# Changing a minibinder against a Cupriavidus WYL domain protein

The target is a WYL domain-containing protein from Cupriavidus.

Target sequence: MFRQHPVVPTDQSIELAGWLVMETELGERHLVGINLSRGSARVSSAIETLDASTMQVTTQTGHVYSLRGIGNVPMEAYLAWGLWCRNHAVLGWRDVTEEYETAMRAYLSGSDYLQ

Starting binder: MSRKERIRKKMKKYKKKLAESEDDPEDRVWYALLLLFLKLELRGIKFVEIELPNGKIVKGNLPKAQIEVAKAMTFEELKEYAEQIVEKLKKEEQ

Co-folded model of the target and the binder:
Amino acid sequence: MFRQHPVVPTDQSIELAGWLVMETELGERHLVGINLSRGSARVSSAIETLDASTMQVTTQTGHVYSLRGIGNVPMEAYLAWGLWCRNHAVLGWRDVTEEYETAMRAYLSGSDYLQ
Amino acid sequence: MSRKERIRKKMKKYKKKLAESEDDPEDRVWYALLLLFLKLELRGIKFVEIELPNGKIVKGNLPKAQIEVAKAMTFEELKEYAEQIVEKLKKEEQ
């Protein structure tokens, strides 16, 4: 059975934990979190797609992020976002993480009911 | 390991990295800011009001303050602030 949308193997994607999603005043959205393979904070380019069934996000530069876990955002992520905003002259931001968490939970709950 | 022990362990690690970053102002800013906020967490502080060197005031819970302190300053201002943090940490260790 073919998948409905492309799935990038997790060993070819960037695994991101302690993640959040931030929206800028221009309406672009960015992933922020800890790159598990490097142990460092990362801010993505603008998000293009979300695949809630795989918890994968693709971004403008072509990177694919595999999101690990929900909640427990570390201070490194918040500081990295602040520095990224300064470096990119971002005027305003809001935390939209809950939208992504809600979408993922709704997909998983729907899938469980259809077994 | 307790929450305070984990914070102290991170602070020790970042103090070492800070000492190793003498020639890297971006790293000095990064580790100094981390140490500032780890110290606030260790002391159980959950809401802050911080006057920055440029006169701006940051108020909020720790996540908001972490973002706004980093965002509100030019890099030159961040370098100055980082050195103020480092100096304060040295005095507190004596």

All the structures and binding effects described here are computed predictions, and none has been measured.

1. The binder's Ile67, in helix 3, rests against the target's Tyr78, Trp81, Gly82 and Trp93. Does I67Y push predicted affinity up or down? Down, a long way. Tyrosine keeps only Tyr78 and Trp93, and the binder's Glu68 loses its hydrogen bond to the target's Trp93. The ring is probably too long for a recess that suits a compact, branched side chain. The starting design remains the template, the best design so far and the basis for the next variant.

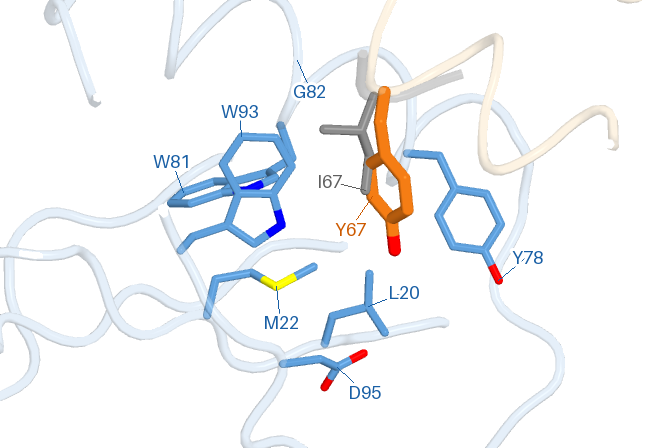
I67Y beside the target's Tyr78, Trp81, Gly82 and Trp93, with the old side chain gray, the new one orange and target residues blue. Only one of the repeated predictions is pictured each time, with dashes for its possible hydrogen bonds; only those that persist from model to model count as bonds in the text.

2. Leu40, in the binder's helix 2, has no steady contact with the target. Will predicted binding be weaker after L40F? No, stronger. Phenylalanine makes no steady contact either, so the interface does not explain the gain, though a larger hydrophobic group might fill out the binder's own fold. This variant becomes the template.

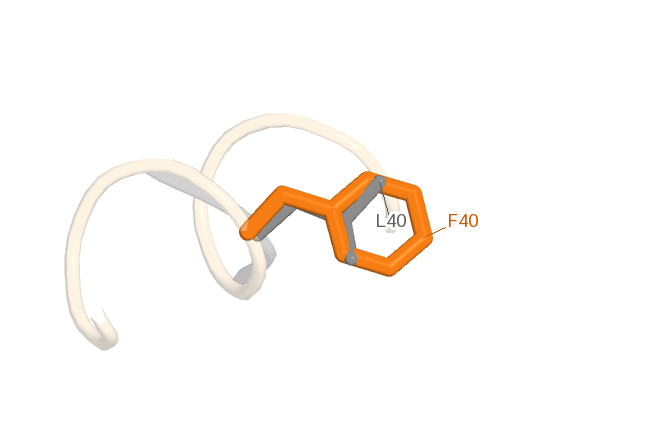
L40F, with no target residue close enough to draw.

3. The binder's Arg3, early in helix 1, also makes no lasting contact with the target. How does R3E change predicted binding? It leaves it about as it is. Glutamate stays clear of the target too, which is presumably why reversing the charge matters so little. The template keeps arginine.

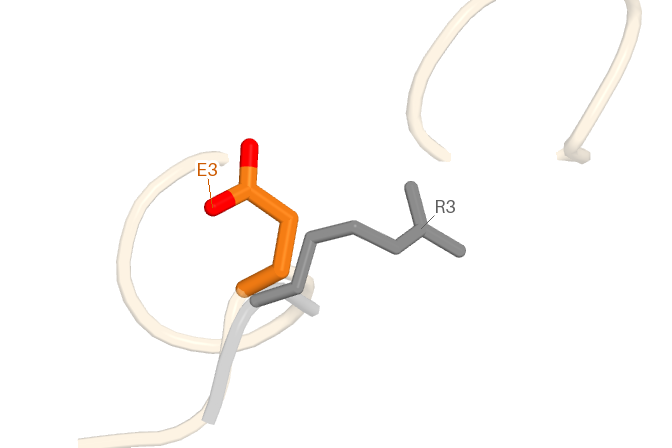
R3E, with no target residue nearby to show.

4. Ala70, in the binder's helix 3, lies against the target's Gly82 and Leu83. Would A70V be expected to raise or lower binding relative to the template? Lower it, most likely. Valine meets the same residues, but the binder's Trp30 loses the target's Ala41 and Leu83, and the binder's Leu78 loses the target's Arg86. Glycine lets a neighboring helix come very close, and valine's extra methyl groups may wedge the two apart. Alanine stays.

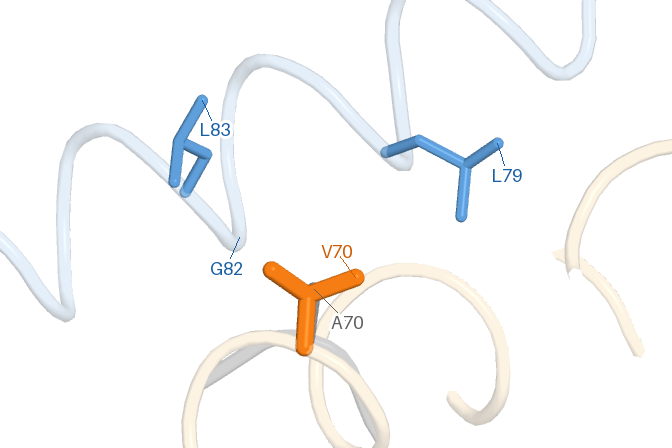
A70V with the target's Leu79, Gly82 and Leu83.

5. The binder's Lys10, in helix 1, forms a salt bridge with the target's Glu76. Which way does K10F move predicted affinity? Sharply down. Phenylalanine finds no steady partner and the binder shifts position, with its Phe37 and Glu41 leaving the target's Met75 and its Glu68 no longer bonding to the target's Trp93. The charge pair may help fix the binder's orientation, a job a neutral ring cannot do. Lysine is retained.

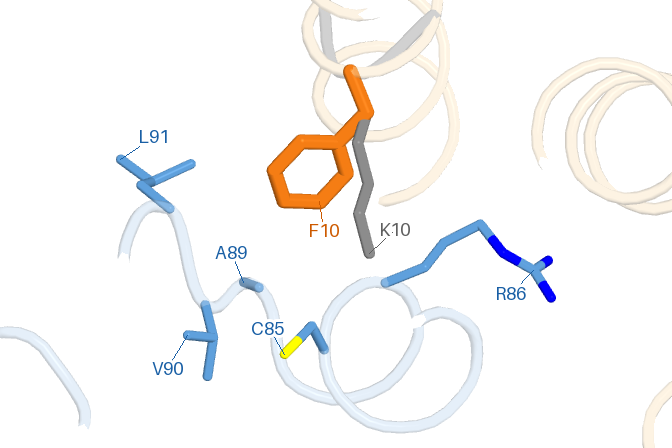
K10F, with the old binder laid onto the new pose and the target's Cys85, Arg86, Val90 and Leu91 drawn.

6. Met73, in the loop after the binder's helix 3, only grazes the target's Arg86. Is the target predicted to be held less tightly after M73F? Yes, less tightly. Phenylalanine makes the same faint contact, so the contacts offer no explanation. A rigid ring may simply fit the loop less well than flexible methionine. The change is dropped.

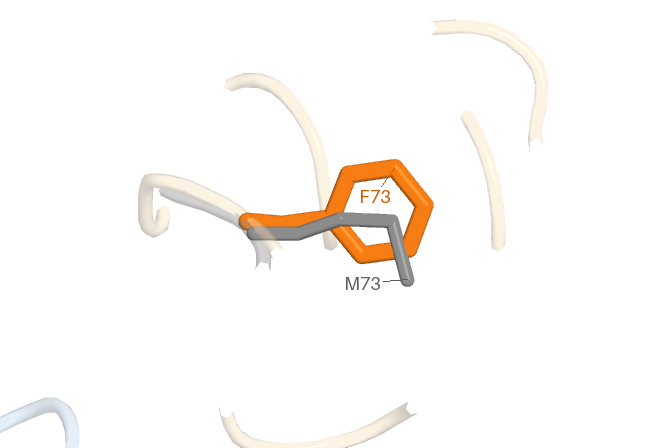
M73F, with no target residue within drawing distance.

7. The binder's Leu34, in helix 2, sits against the target's Met75, Glu76 and Leu79. What does L34I do to predicted binding? Very little. Isoleucine only brushes those residues, and the hydrogen bond from the binder's Glu68 to the target's Trp93 disappears, but the binder's Phe37 now reaches the target's Leu79. The gain and losses may roughly cancel. The template keeps leucine.

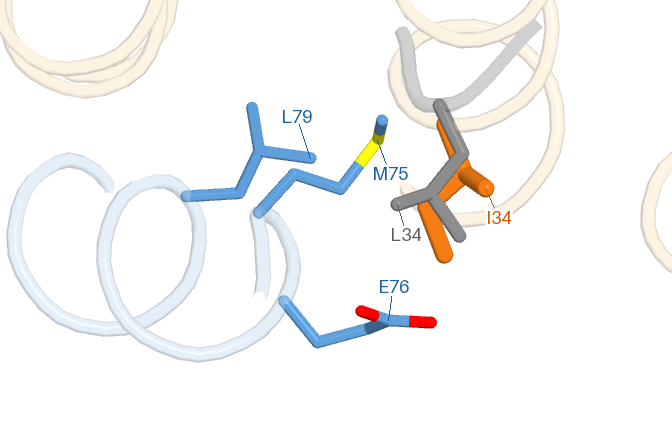
L34I facing the target's Met75, Glu76 and Leu79.

8. Trp30, in the binder's helix 2, spreads across the target's Ala41, Glu76, Leu79, Ala80 and Leu83. Should we expect W30R to raise or lower binding? Lower it, and by a lot. Arginine manages only a light touch on Leu79, and added contacts from the binder's Tyr14 and Ile67 do not compensate. A thin, charged side chain is probably a poor substitute for a broad ring over this mostly hydrophobic patch. Tryptophan stays.

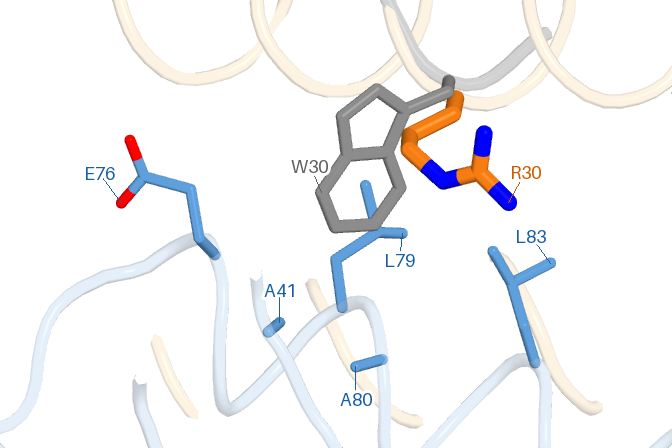
W30R over the target's Ala41, Glu76, Leu79, Ala80 and Leu83.

9. The binder's Pro63, near the start of helix 3, leans on the target's Tyr78. Does predicted affinity go up or down with P63L? Down, steeply. Leucine still meets Tyr78, and the binder's Ile67 gains contact with the target's Gly82, so the contacts do not account for the drop. Proline often suits the first turn of a helix, and its rigidity may matter here. It remains in the template.

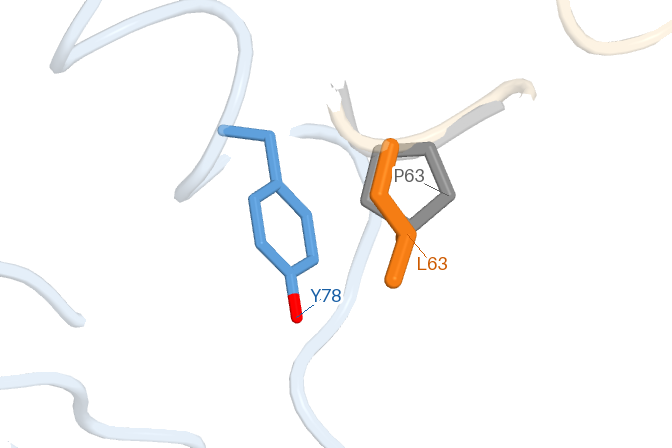
P63L next to the target's Tyr78.

10. Glu68, in the binder's helix 3, accepts a hydrogen bond from the target's Trp93. Will E68L loosen the modelled grip on the target? No, it holds about as tightly. Leucine trades that bond for nonpolar contact with the same tryptophan. Elsewhere, the binder's Asp27 gains a salt bridge to the target's Arg3, while the binder's Lys71 loses a hydrogen bond to the target's Leu91 backbone. Either chemistry seems acceptable beside Trp93, and the template is unchanged.

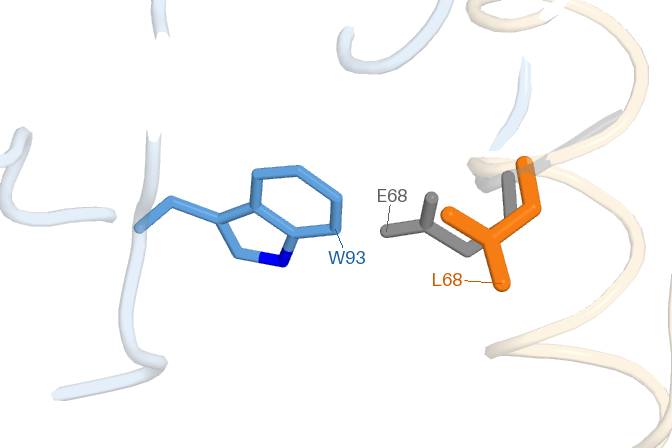
E68L beside the target's Trp93.

11. The binder's Leu78, in helix 4, touches the target's Arg86. How does L78Y affect predicted binding? It erodes it severely. The variant cannot be placed reliably on the target, so there are no new contacts to interpret. One possibility is that the larger, more polar tyrosine disturbs how helix 4 sits against the rest of the binder. Leucine is kept.

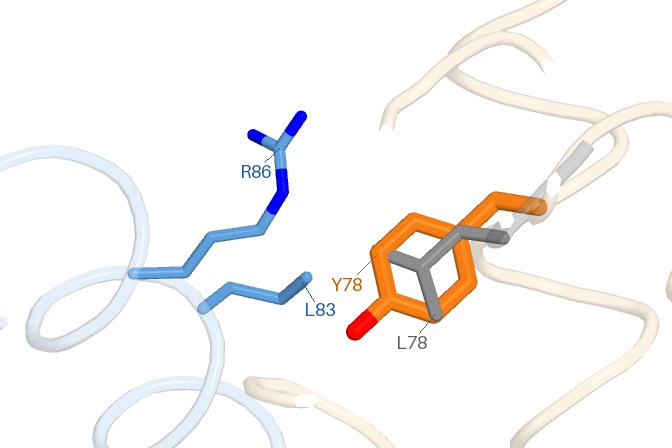
L78Y near the target's Leu83 and Arg86.

12. Back in helix 3, the binder's Ala70 nestles against the target's Gly82 and Leu83. Compared with the template, is A70F likely to raise or lower binding? Lower it greatly, the prediction says. No dependable binding arrangement emerges. Valine costs something here and the much larger phenylalanine costs more, which suggests there is room for little beyond a methyl group. The template keeps alanine.

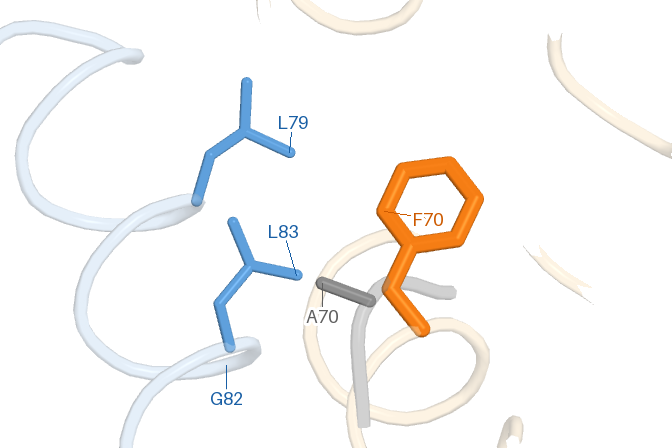
A70F laid onto the earlier design's pose, with the target's Leu79, Gly82 and Leu83.

13. Glu49, in the binder's first strand, has no steady partner on the target. Does E49P send predicted affinity up or down? Up. Proline has no such partner either, but the binder's Asp27 forms a salt bridge with the target's Arg3, its Trp30 touches that same arginine, and its Ile67 settles against the target's Gly82. The effect looks indirect, perhaps a stiffer backbone subtly adjusting the fold. This variant, carrying L40F+E49P, becomes the template.

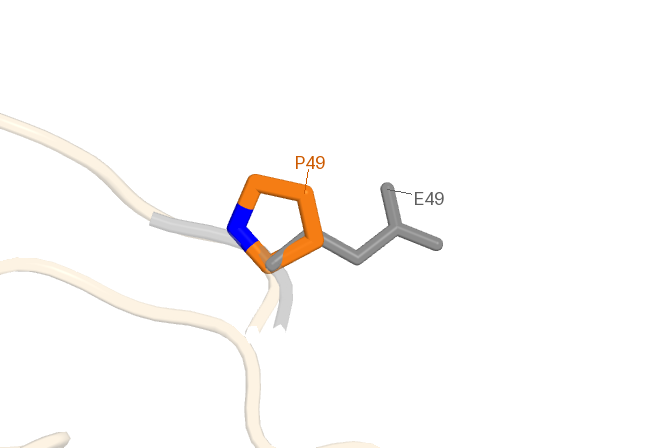
E49P, with no target residue close enough to appear.

14. The binder's Glu26, early in helix 2, lightly touches the target's Met1 and Phe2. Is binding predicted to weaken after E26R? Yes, drastically. The variant has no trustworthy placement on the target, so any reason is tentative. The target's Arg3 is close by, and turning a negative charge into a positive one could make this edge of the interface repulsive. Glutamate stays.

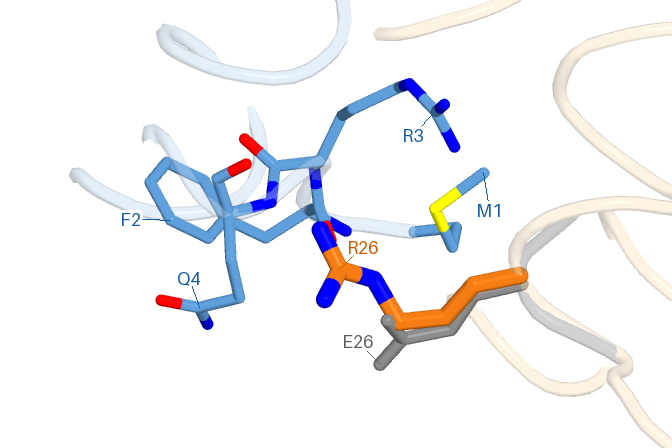
E26R laid onto the earlier design's pose, beside the target's Met1, Phe2, Arg3 and Gln4.

15. Val29, also in the binder's helix 2, makes no consistent contact with the target. What is the predicted effect of V29R on binding? It erodes it. Arginine reaches the target's Leu83 and Arg86, bringing like charges close together. The binder's Leu33, Phe37 and Ala70 gain nonpolar contacts, but its salt bridges from Lys10 to the target's Glu76 and from Asp27 to the target's Arg3 both vanish. Repulsion and lost charge pairs probably outweigh the extra packing. The change is set aside.

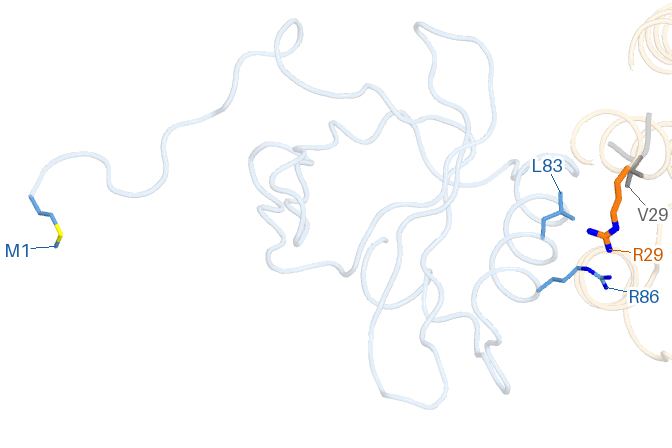
V29R with the target's Met1, Leu83 and Arg86.

16. In the current template, the binder's Ile67 still fits among the target's Tyr78, Trp81, Gly82 and Trp93. Would I67Y be expected to raise or lower binding in this setting? Lower it, again by a wide margin. Tyrosine gives up Trp81 and Gly82, and the binder's Glu68 loses its bond to Trp93. The binder's Phe75 gains the target's Arg86, but its Asp27 and Trp30 let go of the target's Arg3. The repeat points to a poor fit at the site itself, and isoleucine remains.

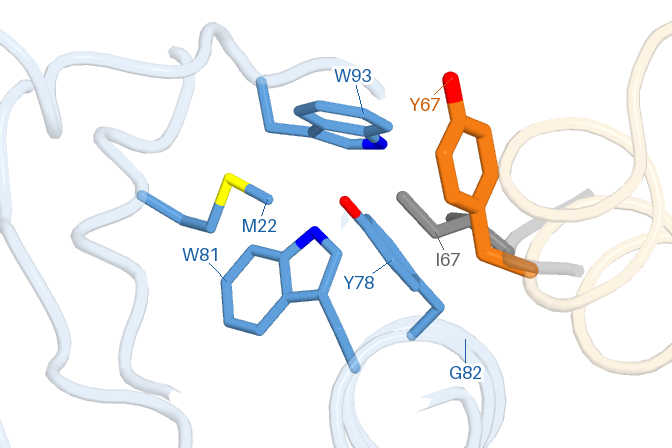
I67Y among the target's Met22, Tyr78, Trp81, Gly82 and Trp93.

17. The binder's Gln66, in helix 3, lies along the target's Met75 and Tyr78. Is predicted affinity pushed up or down by Q66R? Far down. Arginine keeps both contacts, and the loss of contact between the binder's Leu78 and the target's Arg86 hardly explains so large a fall. Placing a charge against this largely nonpolar surface may be the real cost. The template keeps glutamine.

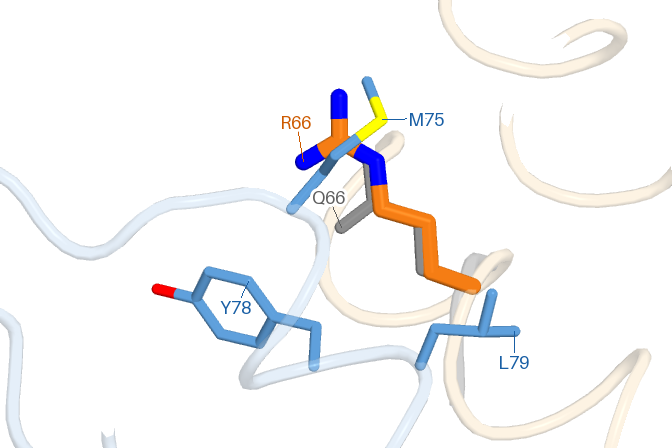
Q66R against the target's Met75, Tyr78 and Leu79.

18. The binder's Phe75, in helix 4, now only skims the target's Arg86. Will the target be bound less tightly in the prediction after F75M? No, about equally tightly. Methionine makes firmer contact with Arg86, the binder's Glu26 forms a salt bridge with the target's Arg3, and the binder's Trp30 swaps that arginine for the target's Phe2. This edge of the interface seems able to rearrange with little net effect. Phenylalanine is kept.

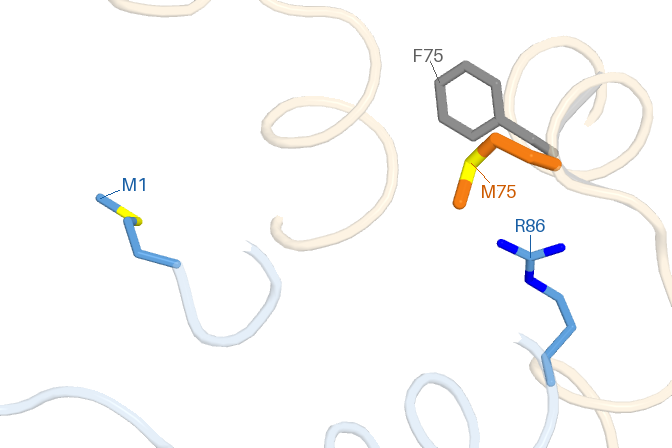
F75M near the target's Met1 and Arg86.

19. The binder's Gln66 runs beside the target's Met75 and Tyr78, as before. How does Q66L change predicted binding? It boosts it. Leucine keeps Met75 and exchanges Tyr78 for the target's Leu79. The binder's Leu62 also reaches Met75 as its Phe37 and Leu38 leave it. At the target's Arg86, the binder's Met73 gains a backbone hydrogen bond while its Leu78 loses contact. With arginine faring badly here and leucine well, the site appears to prefer a nonpolar side chain. This variant becomes the template.

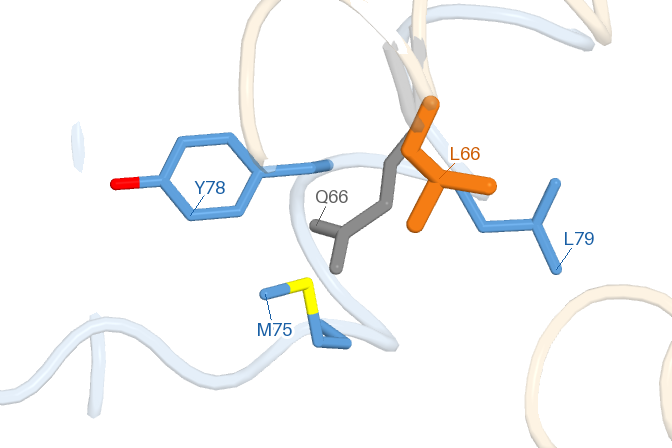
Q66L with the target's Met75, Tyr78 and Leu79.

The best design overall carries L40F+E49P+Q66L. It is predicted to bind far better than the starting design, and its interface is modelled with confidence.

Final binder: MSRKERIRKKMKKYKKKLAESEDDPEDRVWYALLLLFLKFELRGIKFVPIELPNGKIVKGNLPKALIEVAKAMTFEELKEYAEQIVEKLKKEEQ

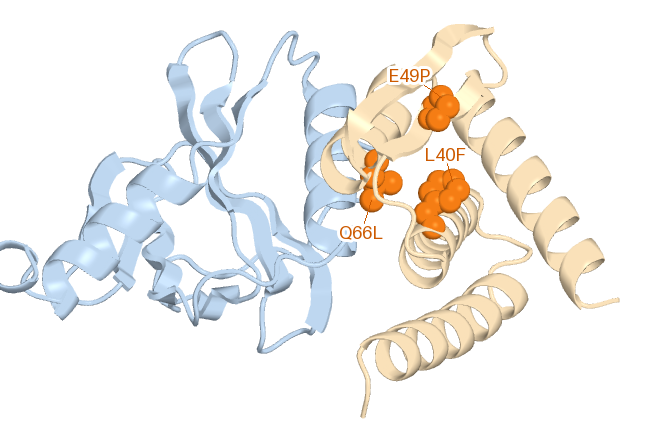
The whole final complex, with the target pale blue, the binder pale orange and the side chains that differ from the start as orange spheres.

The predictions favor a binder that covers the target's helical face from Met75 to Arg86 with closely fitted nonpolar side chains. On the binder's helix 2, that means a broad aromatic at position 30 and leucine or isoleucine at 34. On helix 3, it means proline at 63, leucine at 66 against the target's Met75 and Leu79, isoleucine at 67 among the target's aromatic rings, and little more than alanine at 70, opposite the target's Gly82.

Around the rim, the predictions favor complementary charges: the binder's Lys10 for the target's Glu76, and its acidic Glu26 and Asp27 near the target's Arg3. Binder positions 3, 68 and 75 tolerate the alternatives tried. The binder's Phe40 and Pro49 improve predicted binding without steady target contact, so positions outside the interface deserve attention too.

The predictions argue against arginine at binder positions 26, 29, 30 and 66, where it sits near a target arginine or on a nonpolar surface. They also disfavor new aromatic rings at binder positions 10, 67, 70, 73 and 78. At the center of this interface, a side chain that fits the available space appears to count for more than a large one.